The surface covered here lies on the DUF4326 domain-containing protein of Xylanimonas protaetiae. It takes in a helix near the C-terminus, the short tail after it, an arginine-bearing stretch of another helix and neighbouring loops. The binder is a nanobody.

Target sequence: MPTDVGYVDASAPQRIQLRRTRGWRKPEGAIKVDRTTVWGNPFKVGAVAPAANWPESDPRFSRDGNHTVADAEEAVDLFREMVRRGGWYLCRSYGKPDGQILTVGPMWQPWEPAARLAGHDLACWCPLPEPGEPDHCHAAVLLAIANGGAS

Starting nanobody: QVQLQESGGGLVQAGGSLRLSCAASERISSFYAMGWFRQGPGKEREFAAAILLIIDLTYYADSVKGRFTISRDNDKNTVYLQMNSLKPDDTAVYYCAAIGLRSYGPVDRLSTYNYWGQGTQVTVSS

Predicted complex (target, then binder):
Amino acid sequence: MPTDVGYVDASAPQRIQLRRTRGWRKPEGAIKVDRTTVWGNPFKVGAVAPAANWPESDPRFSRDGNHTVADAEEAVDLFREMVRRGGWYLCRSYGKPDGQILTVGPMWQPWEPAARLAGHDLACWCPLPEPGEPDHCHAAVLLAIANGGAS
Amino acid sequence: QVQLQESGGGLVQAGGSLRLSCAASERISSFYAMGWFRQGPGKEREFAAAILLIIDLTYYADSVKGRFTISRDNDKNTVYLQMNSLKPDDTAVYYCAAIGLRSYGPVDRLSTYNYWGQGTQVTVSS
Repeated sequence: MPTDVGYVDASAPQRIQLRRTRGWRKPEGAIKVDRTTVWGNPFKVGAVAPAANWPESDPRFSRDGNHTVADAEEAVDLFREMVRRGGWYLCRSYGKPDGQILTVGPMWQPWEPAARLAGHDLACWCPLPEPGEPDHCHAAVLLAIANGGAS
Repeated sequence: QVQLQESGGGLVQAGGSLRLSCAASERISSFYAMGWFRQGPGKEREFAAAILLIIDLTYYADSVKGRFTISRDNDKNTVYLQMNSLKPDDTAVYYCAAIGLRSYGPVDRLSTYNYWGQGTQVTVSS
């Protein structure tokens, strides 16, 4: 009986940067997780969101105030907090800073990343991080929860 | 060069508790995950606990669920394993391990881990 103990392809799923360069194509099997999909990060750099999206222990928290997302690190931090809460987040009605605070979500259930994304490269527009630096893209959070569980 | 240093092992009576620490030579935000594996006398190294550092999701082997808790302290670059209700079967060398960034894979497999500590002995007497 052939026991296949040869090299397993050790390529872990990777985060891919979508490109607009001529001739570039998304690799077959990679899944887009940008804002055109249910996997997108609702927290956009430069956008205003209720400050209650932060944990109550965070100095940026405010029950009734707003927070402008300062950079990619904040955007991914807010995405992490949304995921920890089961996919729920807060927004302002009609996108207006003085609009009513609404609860939105979840766009997917906690088991869905493992069921639908595991083993796939995930593609988003965010720049790839420098070696040794954290990836401030929500796709890295999705990769972690899709692939990190028991095999 | 990444280095992981375990501490907190020792001898404890059954039913007792120990807390293991694993100090990293770099910020633990530089890792995808950290975990604890153990090797009992005459046994293979086996998974005990892990934390996905990017989102603080924790995973436990069935044999330790409810008794062991993994946690982190970013300011100290340290991951902890709180071990309660210890049994003689928990006697092992406990190894801290880490997975580098961008190596997204299952946290319960030895082969996923890039970096390993030297181990600390835990002995649970009856």

All structures and binding effects come from computation, not experiment. Numbering runs sequentially along each chain rather than by an antibody scheme. Every replacement is in the binder, and each round builds on the current lead, initially the starting nanobody.

The first variant, D108S+R109F, is predicted to be the weaker binder. In CDR3, D108 and R109 both hydrogen-bond to target S151, the last residue of the tail. Serine only grazes target A150, and phenylalanine rests against S151 without bonding. The lost bonds may explain the decline, though neither replacement can be singled out.

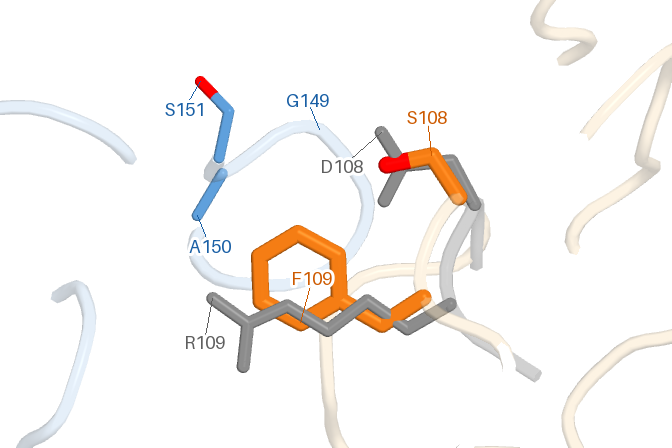
D108S+R109F near target G149, A150 and S151, with old side chains gray, new ones orange and target residues blue. Only one of the repeated predictions is pictured each time, with dashes for its possible hydrogen bonds; the description keeps to bonds found in a majority of the models.

Under L52Y+Y104H, predicted binding is severely impaired. L52 in CDR2 lies against target A144 and G148, and Y104 in CDR3 against A140 and L143, all on the C-terminal helix. The variant has no reliable pose. Tyrosine might crowd the first patch, or the smaller, more polar histidine might cover the second poorly.

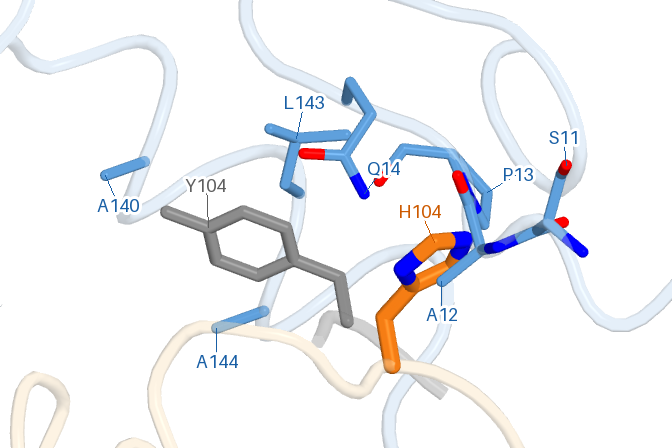
Y104H overlaid on the lead's pose, near target A140, L143 and A144.

Next comes L101F+R109E, a large computed regression. L101 touches target E133, and R109 bonds to S151. The variant cannot be placed with confidence, so we can only suspect the added bulk or the charge reversal beside the target's terminal carboxylate.

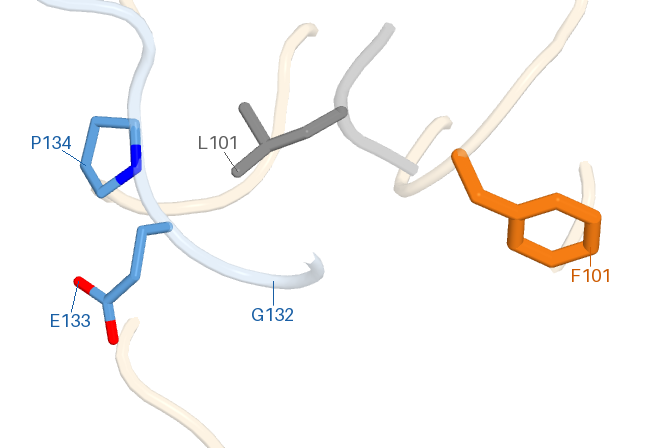
L101F overlaid on the lead's pose, near target G132, E133 and P134.

Predicted affinity following I55V is about unchanged. I55 in CDR2 bridges the two target helices, touching R80, V83 and I145 and hydrogen-bonding through its backbone to R84. Valine keeps only the I145 contact, so a smaller hydrophobic residue apparently suffices. The lead retains isoleucine.

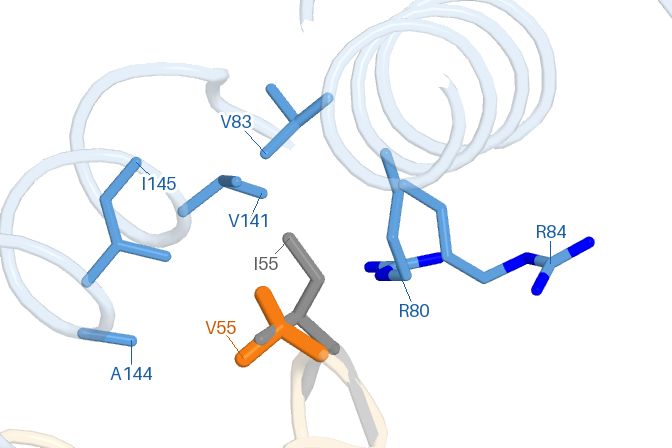
I55V among target R80, V83, R84 and I145.

The P106R+V107P variant is modelled as a far weaker binder. P106 sits against target S151, while V107 forms a backbone-to-backbone hydrogen bond with target G148. No dependable pose emerges. Proline has no amide hydrogen to donate, and moving it along the loop could also reshape CDR3.

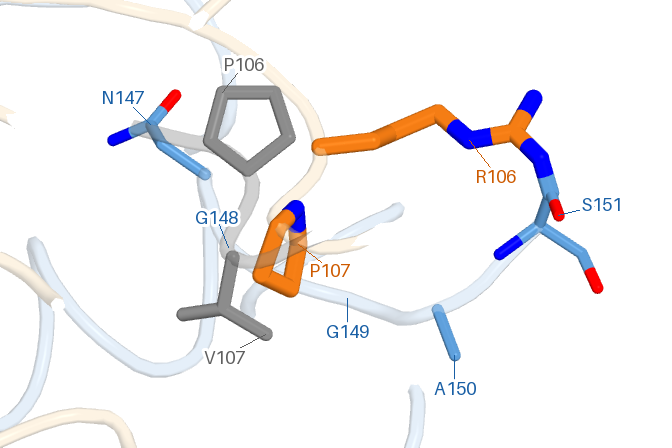
P106R+V107P beside target N147 through S151.

With Y32S+P106R, computed binding is greatly impaired. Y32 in CDR1 covers target A144, and serine lacks its ring, while arginine removes the proline beside the tail. Again the pose is uncertain. P106R is shared with the previous round, which makes it a suspect without isolating it.

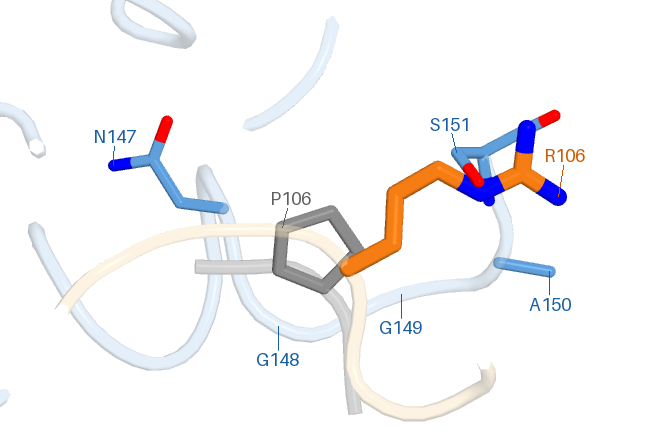
P106R overlaid on the lead's pose, beside target N147 through S151.

Y32M+I54D is a steep predicted regression. Besides the Y32 contact with target A144, this alters I54, which rests on target V141 and bonds through its backbone to R80. The variant finds no convincing placement. A charged aspartate against valine could be costly, as could losing the ring.

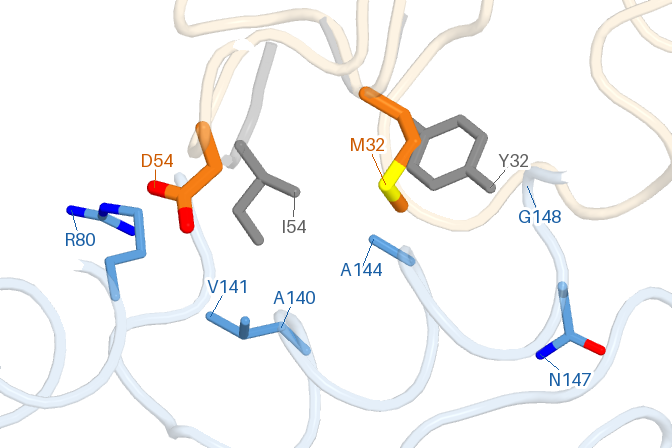
Y32M+I54D overlaid on the lead's pose, near target R80, V141 and A144.

Modelled affinity after S29T+Y32P turns out much lower. S29 only brushes target P134, whereas proline at 32 removes the ring over target A144 and constrains the CDR1 backbone. With no trustworthy pose, Y32P is the likelier cause, but Y32 has never been changed alone.

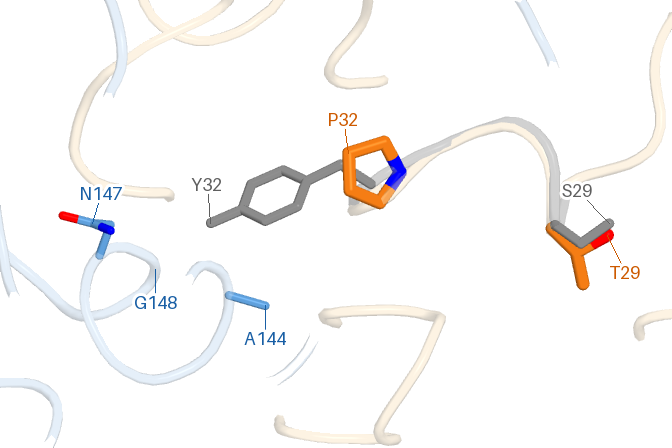
S29T+Y32P overlaid on the lead's pose, near target A144, N147 and G148.

The L57I variant is predicted to be neither stronger nor weaker. L57 in CDR2 leans on target I145, which isoleucine hardly reaches. That leucine contact seems to contribute little, and the starting design remains the current lead.

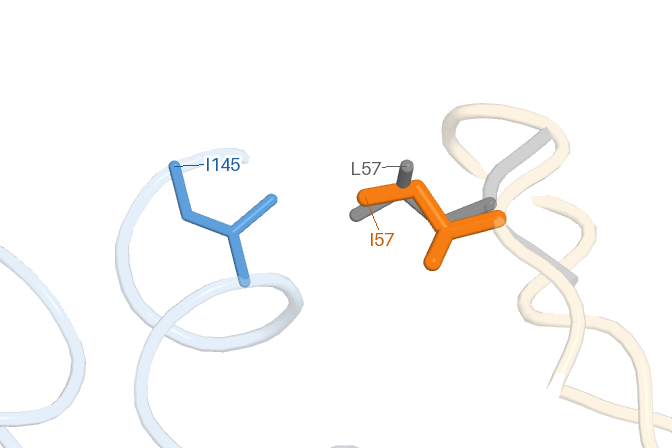
L57I beside target I145.

Under D108F, predicted binding is improved. Aspartate's hydrogen bonds to target S151 disappear, and the phenyl ring settles against target G149. Binder R109 now bonds to the backbone of S151. A ring can lie close to glycine, and removing a negative charge near the C-terminus may also help. This variant becomes the current lead.

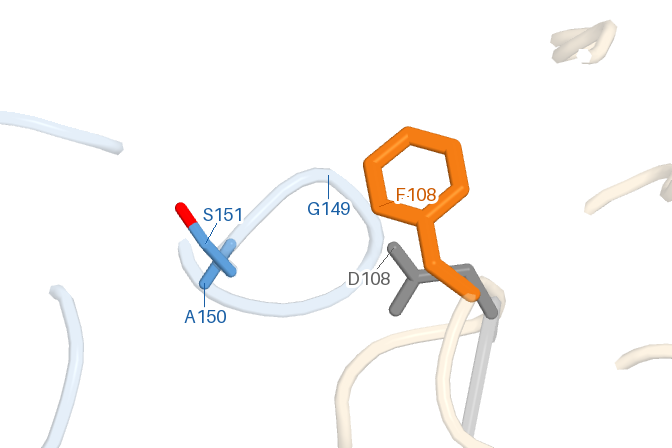
D108F beside target G149, A150 and S151.

I54A+Y115S brings a large computed regression. Alanine keeps the backbone bond to target R80 but gives up the packing on V141 and A144. At the end of CDR3, Y115 lies against target T3 and D4 and bonds to the D4 backbone, while serine makes no lasting contact. The salt bridge from binder D56 to target R84 also goes. Either truncation could be responsible.

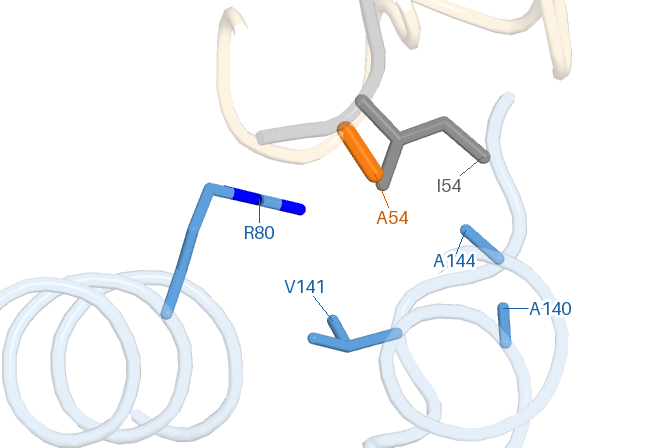
I54A near target R80, A140, V141 and A144.

Predicted affinity following N114D is lower. N114 rests against target Y7, but the similarly shaped aspartate does not stay in contact, and binder R102 leaves target P129. Charge is the probable cause, since the target's N-terminal stretch already carries acidic residues.

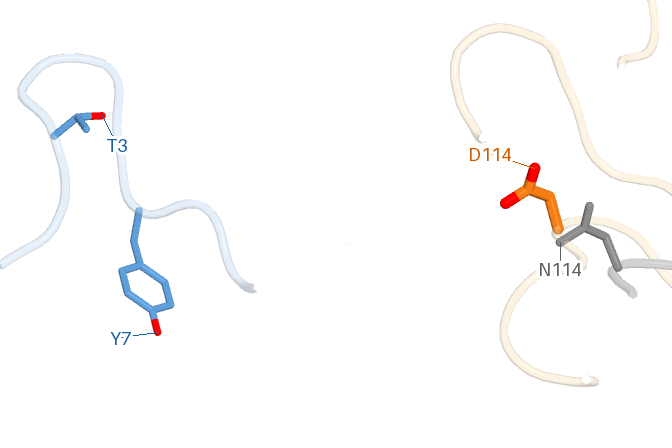
N114D near target T3 and Y7.

The E26D variant is computed to bind about as well as the current lead. E26 in CDR1 touches target V5, and the shorter aspartate just skims it. This contact appears dispensable, though the lead keeps glutamate.

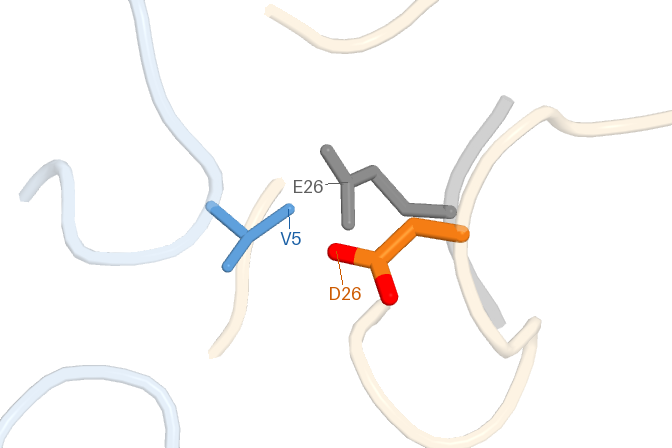
E26D beside target V5.

Under Y104V, modelled binding is severely impaired. Tyrosine spans target A140 and L143, and with valine no reliable pose remains. This single replacement isolates the position. Together with the earlier histidine variant, it suggests that the helix needs the reach and broad surface of a large ring.

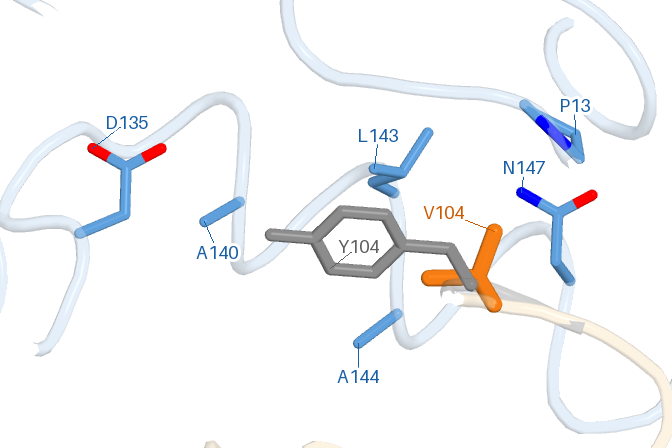
Y104V near target A140, L143 and A144.

G100P+L101A is a predicted improvement. G100 has no stable target contact, and proline only grazes target Y7. L101 in the current lead loosely brushes several target residues, including V5 and E133, while alanine holds none. These contacts do not explain the gain, although proline may stiffen CDR3 in a useful shape. Both replacements are carried forward.

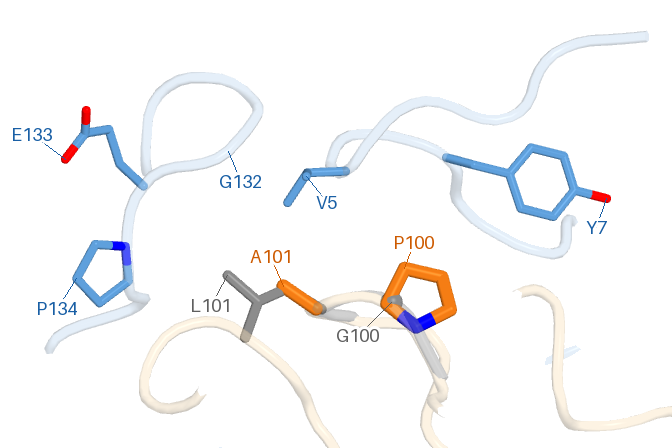
G100P+L101A near target V5, Y7 and E133.

Computed affinity after L57W+G105V turns out higher. Leucine now scarcely meets target I145, whereas tryptophan covers both V83 and I145. Valine adds light contacts with target D9 and A12. Binder Y104 gains target A144 and P106 gains A150, though Y59 loses a bond to the G149 backbone. Broader hydrophobic coverage is a plausible reason, with credit belonging to the pair. Both join the current lead.

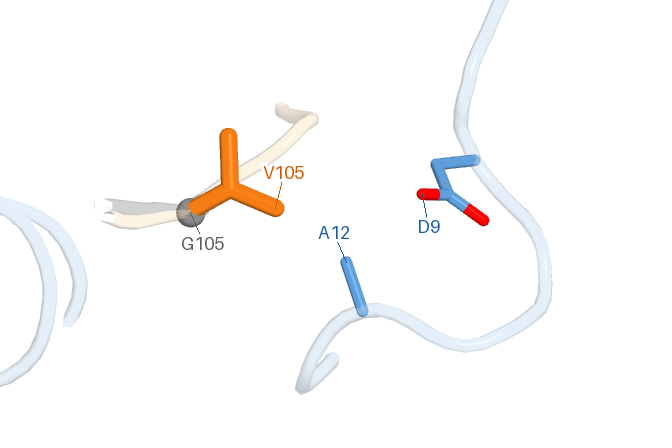
G105V near target D9 and A12.

The V105I+F108E variant is predicted to be a much weaker binder. Isoleucine presses on target A12, which valine only brushes, and glutamate loses phenylalanine's light touch on target A150. The bonds from binder Y32 and R109 to the backbone of target G148 and S151, respectively, also vanish. An acid at 108 being unfavorable would fit the D108F result, but crowding at 105 remains possible.

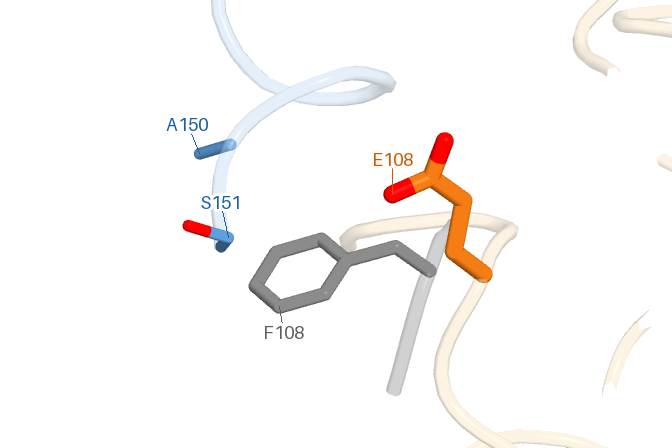
F108E near target A150 and S151.

With I55Q+Y115N, predicted binding is greatly impaired. Glutamine touches target A144 in place of isoleucine's contacts with R80, V83, R84 and I145. Asparagine loses tyrosine's hold on target T3 and D4. Binder R102 gains a bond to the E133 backbone, but E26, Y32 and L52 lose contacts. Both replacements trade nonpolar surface for a polar amide, and either may account for the loss.

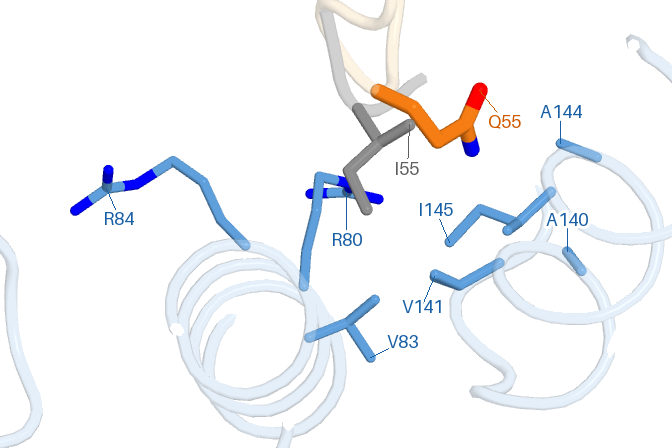
I55Q among target R80, V83, R84, A144 and I145.

The best design overall carries L57W+G100P+L101A+G105V+D108F. It has a confidently modelled interface and is predicted to bind far better than the start.

Final nanobody: QVQLQESGGGLVQAGGSLRLSCAASERISSFYAMGWFRQGPGKEREFAAAILLIIDWTYYADSVKGRFTISRDNDKNTVYLQMNSLKPDDTAVYYCAAIPARSYVPVFRLSTYNYWGQGTQVTVSS

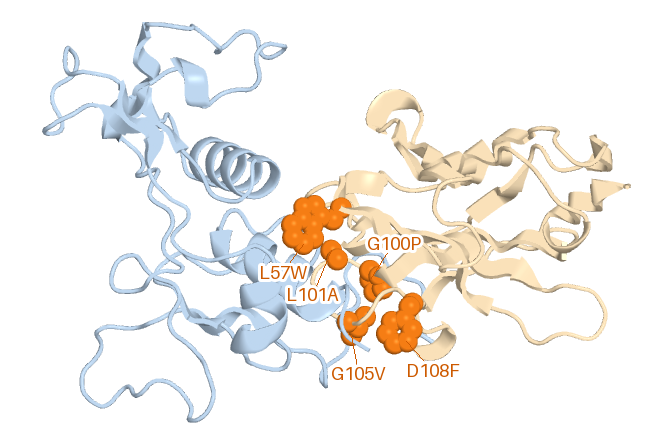
The final complex, with the target pale blue, the binder pale orange and side chains that differ from the start as orange spheres.

The predictions favor a binder that covers the target's C-terminal helix with aromatic and aliphatic side chains. The clearest case is Y104 over target A140, L143 and A144. Beside it, they favor keeping Y32, L52 and I54, although these are only tested in pairs. Between the helices, position 55 accepts isoleucine or valine, and tryptophan at 57, introduced with valine at 105, reaches target V83 and I145.

Along the tail, the predictions favor phenylalanine at 108, with P106, V107 and R109 retained, and earlier in CDR3 they favor P100 paired with A101. The target's N-terminal stretch appears to suit neutral N114 and aromatic Y115. Polar anchors in the best model include the D56 salt bridge to target R84 and the V107 backbone bond to target G148. The predictions argue against shrinking Y104 or putting aspartate at 114 and, less certainly, against acids beside the tail or polar replacements on the hydrophobic patches.